Substitutions in a nanobody against a Bacilli RNA polymerase

The target was an RNA polymerase from Bacilli, possibly just one domain of it: MKIAFKELRKTPFEVKASVKNLKKTYKIQLKLANLQEMFSEDVSDKVDQEVEKTEEEQLKEEIAKNQRNITKTEKAMEGLDSVTEYVVDMLKLKESEADKLEELSQEEVMAIAQRLNMRLMGMTEAEIEETLAESDDDEGLE

The starting binder was a nanobody of 114 residues: QVQLVESGGGLVQAEGSLRLSCLVSGDVFSWIALGWYRQAPGKQREFVARIFSFGLTNYADSVRGRFTISKDNSKKTLYLQMGSLQPEDTAVYYCRLSTRDSYWGQGTQVTVSS

Folding the sequences together gives this model.
Amino acid sequence: MKIAFKELRKTPFEVKASVKNLKKTYKIQLKLANLQEMFSEDVSDKVDQEVEKTEEEQLKEEIAKNQRNITKTEKAMEGLDSVTEYVVDMLKLKESEADKLEELSQEEVMAIAQRLNMRLMGMTEAEIEETLAESDDDEGLE
Amino acid sequence: QVQLVESGGGLVQAEGSLRLSCLVSGDVFSWIALGWYRQAPGKQREFVARIFSFGLTNYADSVRGRFTISKDNSKKTLYLQMGSLQPEDTAVYYCRLSTRDSYWGQGTQVTVSS
């Protein structure tokens, strides 16, 4: 199939809807699910007790919170790197095109991958545009 | 065979919060998006929020900033965190799975009293 990403180059890319390419698309979605999407917070009911905490306990809680935020950021970066590699591989980007991809926002990179997925699933460009529209009103009619 | 089961609805006071859940069972190999829709009595069903397989989200303007859609793939669960609830948010909320086809849950009632 042919798919256009003018942010990367003027001419359309050629991507086969092969079993190989479908498996690559499934694998990246599984990887993203494992890395992040939503880290469930444990059921912590630890409480929001109005418990007096020592200065040491407060510091330990702050350190643990900071470590969780660092880990979350590392997983988000790994996820973005993985999707970037997926796009480079699926579109067979030349070095100059991959450089352009690296300059896009995270949202733009994810949108490219999402459109690839939809086209590989057999959706037409019209169906994709309808699905990606952010309008709330028109989707209730069909 | 795909099944969707919503839960978490109920009665809540205005300005309150509520979290809806939707358990998605069955093979979701080909899913594209998960979403929430709502229908108030006498009105058409309207879009509330959607999350795509690669994590992009869309919100209706009426809920943007107040509601947050999320999913947990390990639990096969879609969530809608609803904050700053108002009486006009009163409706039956439906979970939807989009593949090349659409699958709908049975809905859960949310009632916001003033």

We will number residues sequentially along each chain, without an antibody scheme. Every structure and outcome here was predicted by computer, and none was measured at the bench.

The site was largely helical. The binder's CDR2 loop laid Phe52, Ser53, Phe54 and Leu56 around target Gln114, with Phe54 also reaching the helix that carries target Ile28 and Leu32. From CDR1, Ile32 rested against target Met118 and Met123, and from CDR3, Arg100 formed a salt bridge with target Glu127. Each design was made from the best one so far, which we will call the parent sequence.

1. We begin with phenylalanine 52 to isoleucine, in CDR2. The ring had lain against target Gln114, Met118, Thr131 and Leu132. With this substitution, contact with the target was predicted to weaken sharply. The binder could no longer be placed reliably, so there were no new contacts to inspect. Perhaps a branched side chain fitted poorly where the flat ring had been.

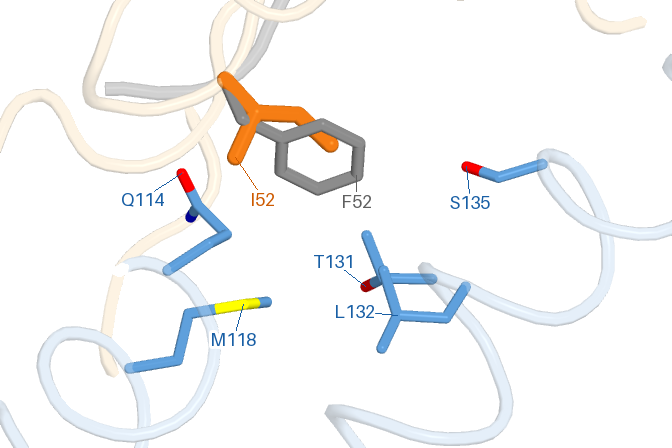
Phenylalanine 52 to isoleucine, with the old side chain in gray, the new one in orange, and target Gln114, Met118, Thr131, Leu132 and Ser135 in blue. Throughout, dashed lines are the polar contacts of just the one model drawn; the text counts only contacts that most of the models share.

2. Next door came isoleucine 51 to threonine, at a residue with no consistent target contact. The threonine form was modelled as gripping less tightly than the parent sequence, and its position was uncertain. Direct contacts did not explain this. The side chain here usually points into a nanobody's core, so a polar replacement may have unsettled CDR2.

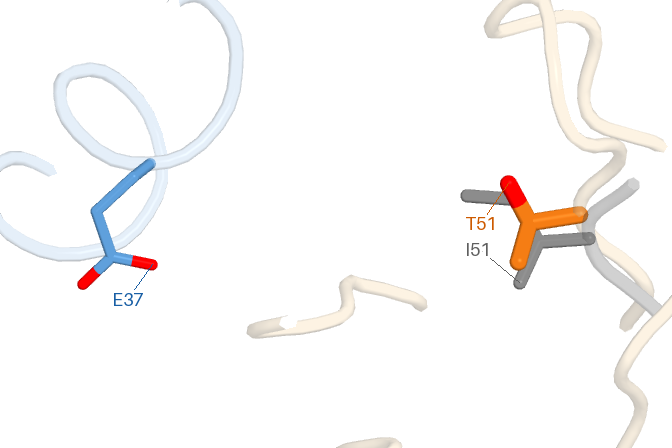
Isoleucine 51 to threonine, shown with target Glu37.

3. This design combined arginine 50 to asparagine with phenylalanine 54 to isoleucine, both in CDR2. The arginine had hydrogen-bonded to the target backbone at Thr131 and Ala133, while the ring had touched target Ile28, Gln29, Leu32, Ala113, Gln114 and Asn117. In the prediction, the variant looked like a far worse binder than the parent sequence. No dependable arrangement emerged. Lost reach, lost ring surface or both could have been responsible.

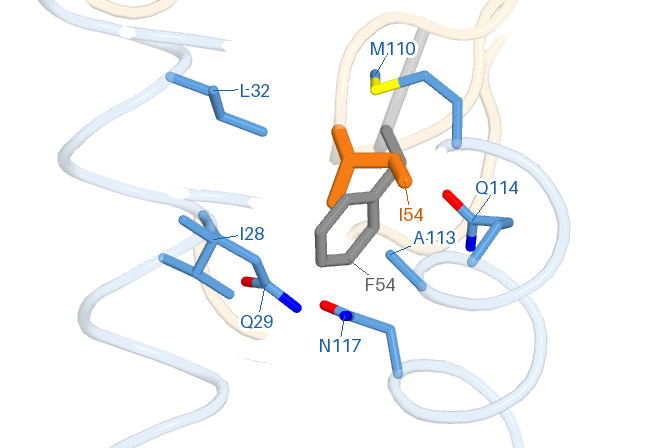
Phenylalanine 54 to isoleucine, among target Ile28, Gln29, Leu32, Met110, Ala113, Gln114 and Asn117.

4. Serine 53 to glycine changed a CDR2 residue that had hydrogen-bonded to target Gln114 and Asn117. The mutant was expected to bind less avidly than the parent sequence. Its placement was unresolved, but glycine has no hydroxyl and makes a loop more flexible, and either could have mattered.

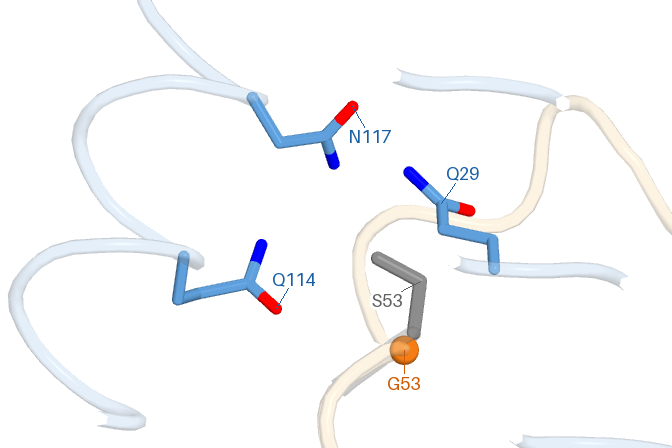
Serine 53 to glycine, beside target Gln29, Gln114 and Asn117.

5. Isoleucine 51 to phenylalanine came together with phenylalanine 52 to asparagine. Only the second position had held steady contacts, with target Gln114, Met118, Thr131 and Leu132. The computed consequence for complex formation was a large loss. With no trustworthy structure, we cannot separate possible crowding beneath the loop from the effect of a polar amide facing a partly oily patch.

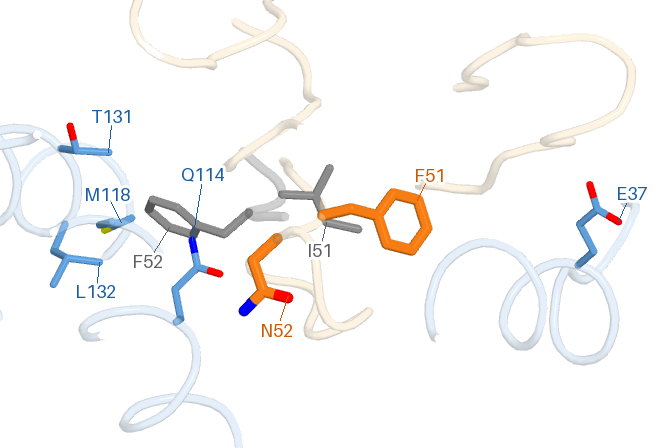
Isoleucine 51 to phenylalanine and phenylalanine 52 to asparagine, with target Glu37, Gln114, Met118, Thr131 and Leu132.

6. The next pair was phenylalanine 54 to tryptophan and arginine 100 to histidine. The phenylalanine had sat between the helices bearing target Leu32 and Gln114, and the arginine had paired with target Glu127. When both were applied, contact was predicted to weaken. The binder docked differently, with Trp54 against target Leu32, Gln36, Gln114, Asn117 and Met118, and His100 against target Val19 and Tyr26, its backbone bonding to the latter. The larger ring or the missing salt bridge might have driven the move.

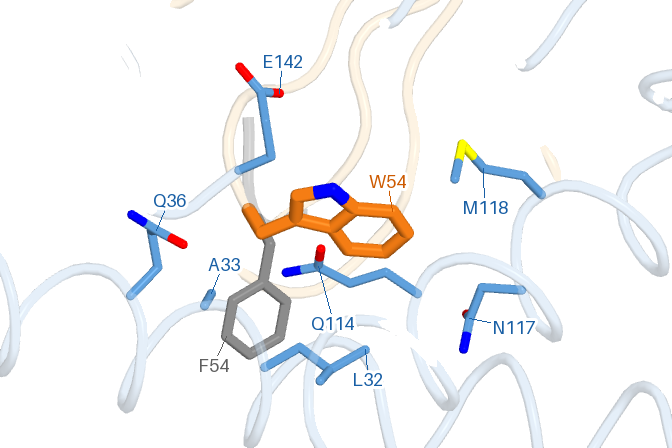
Phenylalanine 54 to tryptophan, with the old binder laid onto the new pose, near target Leu32, Gln36, Gln114, Asn117 and Met118.

7. Now we turn to CDR1 and tryptophan 31 to isoleucine. For all its size, the tryptophan had only grazed target Asn117. The isoleucine form was predicted to grip more tightly, and it became the parent sequence. Its backbone hydrogen-bonded to target Asn117, while binder Ser30 gained contact with target Met121, and binder Phe54 with target Val83 and Met110. Shedding a bulky, little-used ring probably let the loops settle closer.

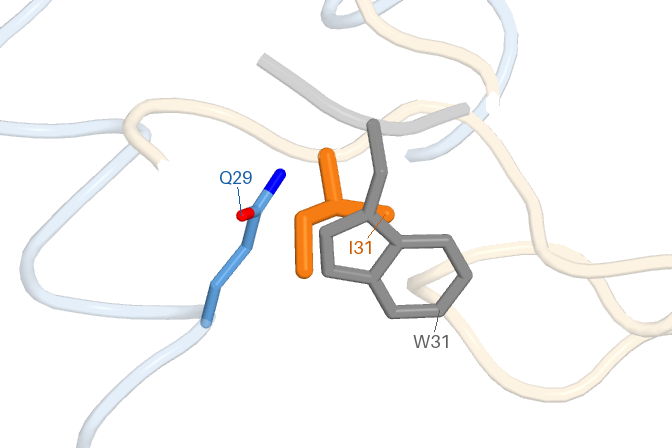
Tryptophan 31 to isoleucine, shown with target Gln29.

8. On that background, serine 53 to glutamine lengthened the side chain that had bonded to target Gln114 and Asn117. As modelled, this variant looked like a worse binder than the parent sequence. The glutamine touched target Gln29 and kept its backbone bond to Gln114, but the side-chain bonds disappeared. Binder Phe29 lost target Tyr26, and binder Phe54 lost target Val83 and Met110, suggesting that the extra length propped the surfaces apart.

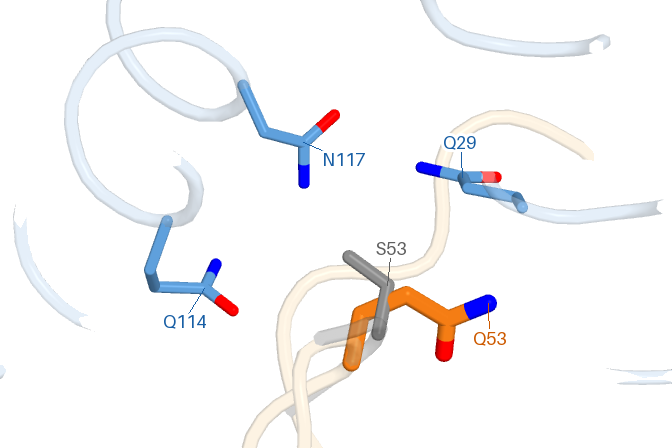
Serine 53 to glutamine, beside target Gln29, Gln114 and Asn117.

9. Arginine 100 to isoleucine altered CDR3, where the arginine now lay against target Met121 and hydrogen-bonded to its backbone. The mutant was expected to bind far less avidly than the parent sequence. It had no convincing placement. A short hydrocarbon side chain cannot donate that hydrogen bond, which may account for some of the loss.

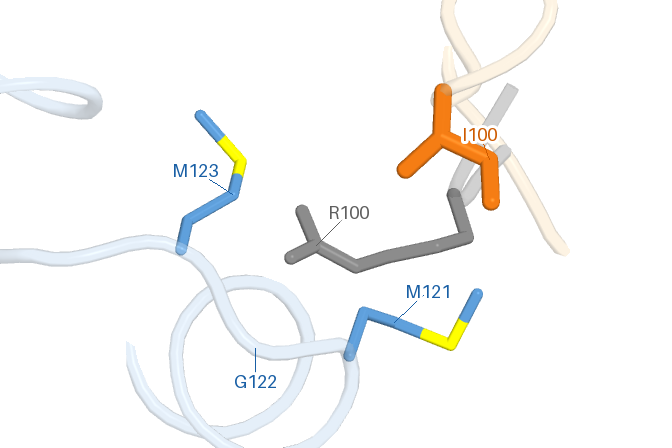
Arginine 100 to isoleucine, with the variant laid onto the earlier design's pose, near target Met121, Gly122 and Met123.

10. Back in CDR1, serine 30 to methionine replaced a small residue that had touched target Met121. The predicted effect on complex formation was a gain, and the substitution was carried forward alongside Ile31. Methionine kept that contact and added target Thr25 and Tyr26, while binder Ser53 gained a hydrogen bond to target Gln29. The flexible, nonpolar chain seemed to span a gap between helices that serine could not.

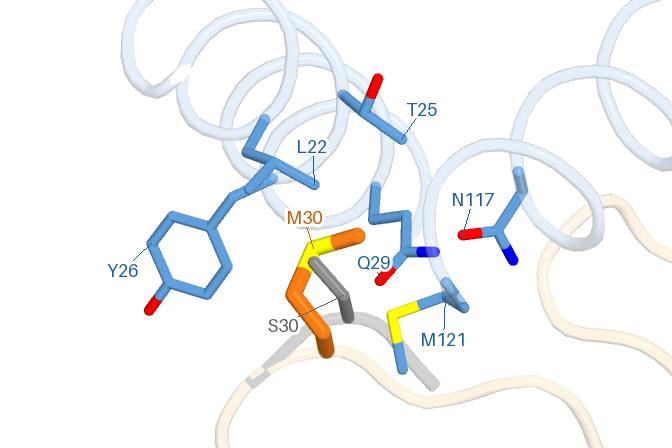
Serine 30 to methionine, among target Leu22, Thr25, Tyr26, Gln29, Asn117 and Met121.

11. Serine 102 to threonine added a methyl group at a CDR3 position with no lasting target contact. With it, binding was predicted to persist essentially unchanged, and the parent sequence was retained. Threonine made no steady contact either, so the methyl presumably had nothing to engage.

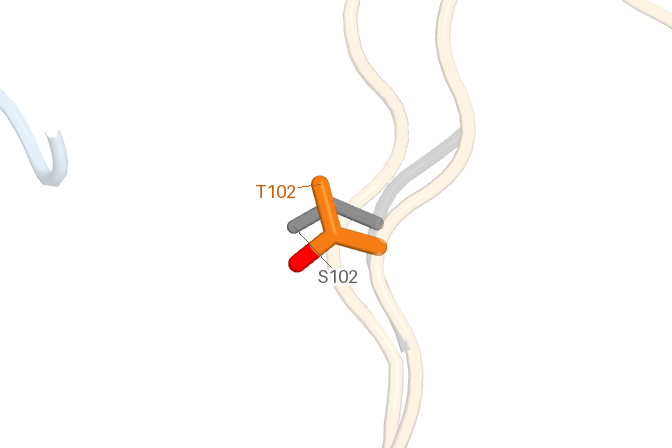
Serine 102 to threonine, with no target residue close enough to be drawn.

12. Phenylalanine 52 to leucine returned to the ring that covered target Gln114, Met118, Thr131 and Leu132. The leucine form was computed to grip less tightly than the parent sequence. Of those four partners it kept only Gln114 and Leu132. Binder Leu56 picked up target Glu107, but binder Ile31 and Ser53 lost their bonds to target Asn117, and Ser53 its bond to target Gln29. Leucine apparently filled this space less well, disturbing its neighbours.

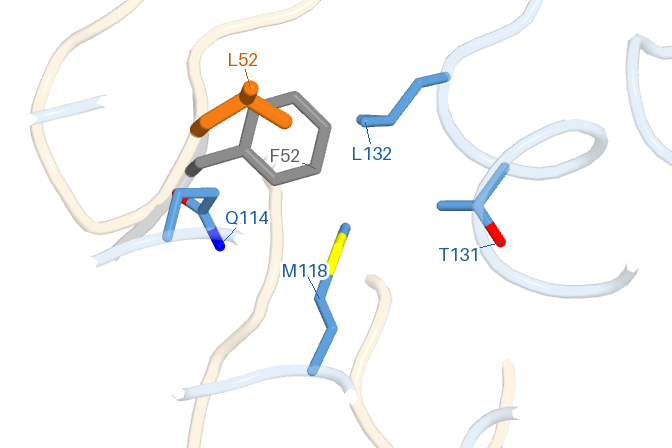
Phenylalanine 52 to leucine, facing target Gln114, Met118, Thr131 and Leu132.

13. Two rings changed together, phenylalanine 29 to tyrosine and phenylalanine 52 to tryptophan. The first, in CDR1, had touched target Tyr26, and the second the patch around target Met118. The modelled variant looked neither better nor worse than the parent sequence, and was not kept. Binder Tyr29 still met target Tyr26, while Trp52 exchanged target Leu132 for Leu141. As the binder shifted, its Leu56 gained target Glu107, but its Arg50 lost target Thr131 and its Asn73 a bond to target Gln36. Gains and losses may have cancelled.

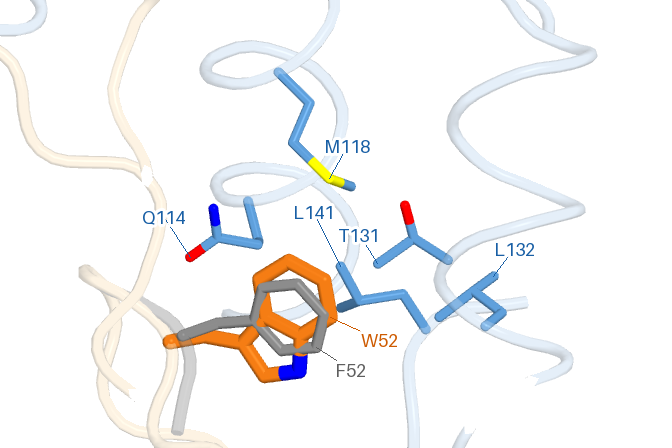
Phenylalanine 52 to tryptophan, with target Gln114, Met118, Thr131, Leu132 and Leu141.

14. Serine 53 to histidine put a ring where the serine had been bonding to target Gln29, Gln114 and Asn117. This mutant was expected to bind far less avidly than the parent sequence. Histidine bonded to the backbone of target Gln29 and kept its own backbone bond to target Gln114, but did not reproduce the serine's side-chain network. Binder Ile31 lost its bond to target Asn117, and binder Phe54 lost target Gln29. The space was probably too tight for a ring.

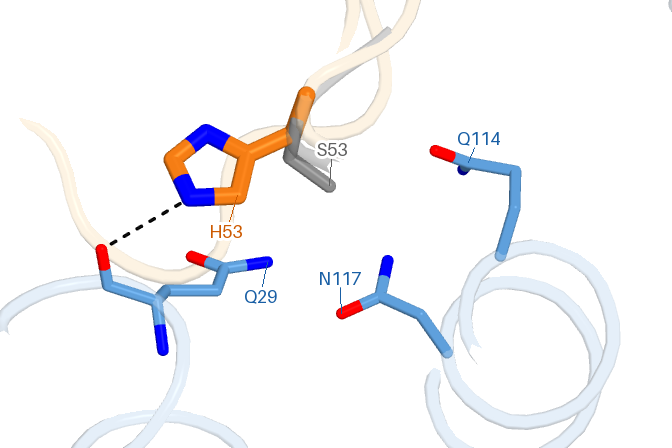
Serine 53 to histidine, beside target Gln29, Gln114 and Asn117.

15. Phenylalanine 54 to tyrosine added a hydroxyl to the ring lodged among target Ile28, Leu32, Val83, Ala113 and their neighbours. The computed result for complex formation was a large loss. Tyrosine kept most contacts, trading target Gln29 for Met110, but the bonds from binder Ile31 to target Asn117 and from binder Ser53 to target Gln29 vanished. Burying a hydroxyl in a snug, mostly nonpolar pocket was the likely cost.

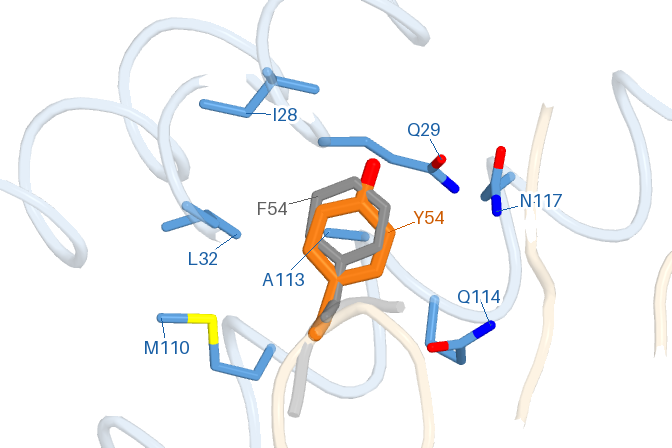
Phenylalanine 54 to tyrosine, among target Ile28, Gln29, Leu32, Met110, Ala113, Gln114 and Asn117.

16. Phenylalanine 52 to proline was paired with serine 98 to lysine. The ring had covered target Gln114, Met118, Thr131 and Leu132, while the CDR3 serine had no regular partner. With both applied, contact was predicted to strengthen, and this became the parent sequence. Pro52 only brushed target Gln114, and Lys98 target Thr131. The binder shifted, however, bringing its framework Tyr37 and Phe47 onto target Asp138 and its Met30 onto target Gln29, while its Arg50 left target Thr131 and its Ser53 stopped bonding to target Gln29. Proline may have reshaped the loop, or lysine may have favored the acidic stretch nearby, but neither was tested alone.

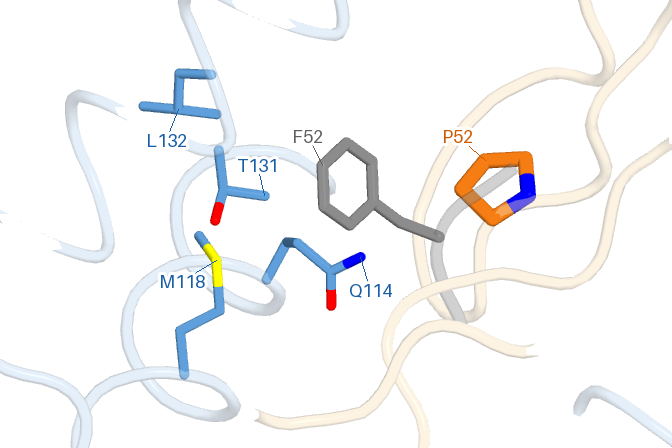
Phenylalanine 52 to proline, with target Gln114, Met118, Thr131 and Leu132.

17. Arginine 50 to threonine changed a CDR2 residue that now touched target Ser135 and formed salt bridges with target Asp138 and Glu139. The threonine form was predicted to grip far less tightly than the parent sequence. No reliable complex emerged, plausibly because a short, neutral side chain could neither reach nor balance those acids.

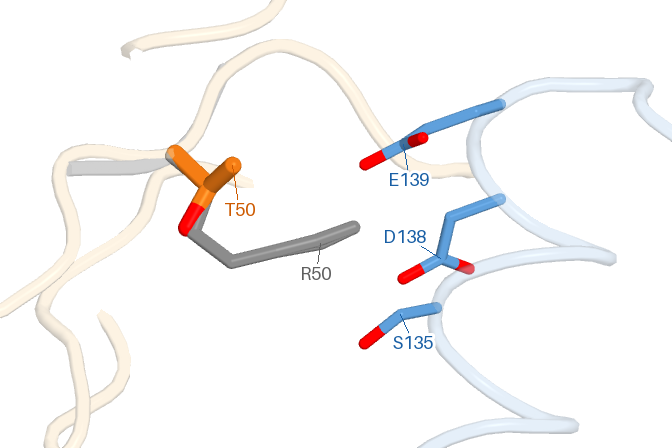
Arginine 50 to threonine, with the variant laid onto the earlier design's pose, near target Ser135, Asp138 and Glu139.

The best design overall was the sixteenth, carrying serine 30 to methionine, tryptophan 31 to isoleucine, phenylalanine 52 to proline and serine 98 to lysine. Its interface was modelled with confidence, and it was predicted to bind far better than the starting nanobody.

Its sequence was: QVQLVESGGGLVQAEGSLRLSCLVSGDVFMIIALGWYRQAPGKQREFVARIPSFGLTNYADSVRGRFTISKDNSKKTLYLQMGSLQPEDTAVYYCRLKTRDSYWGQGTQVTVSS

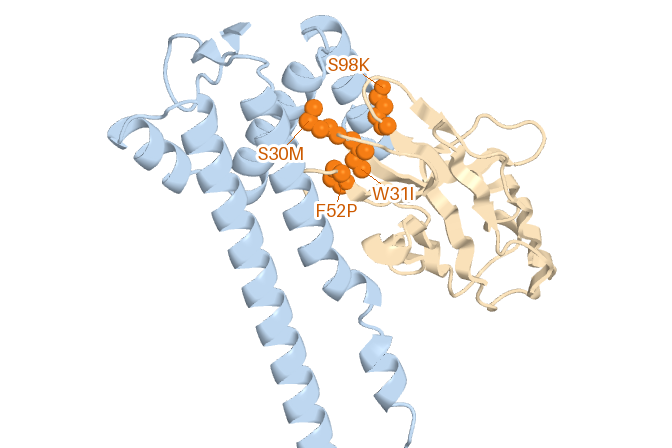
The whole final complex, with the target in pale blue, the binder in pale orange, and side chains that differ from the start as orange spheres.

So what did this target want from a binder? At the centre, the predictions favored phenylalanine at 54, in the pocket lined by target Ile28, Leu32, Val83 and Met110, with a small serine beside it at 53. In CDR1 they favored a long nonpolar methionine at 30 and isoleucine over tryptophan at 31, flanked by Phe29 against target Tyr26 and Ile32 against target Met118, Met121 and Met123. Along the acidic edge they favored long, positive side chains: in the best design, binder Arg50 paired with target Asp138 and Glu139, Arg100 with target Glu127, and the untested Arg96 with target Glu134.

Binder position 52 depended on context. Isoleucine and leucine fared worse than phenylalanine, yet proline together with Lys98 fared better, in a shifted arrangement. Elsewhere on the binder, the predictions argued against threonine at 51, against removing or enlarging the side chain at 53, against adding a hydroxyl at 54, and against trading the arginines at 50 and 100 for short, neutral residues.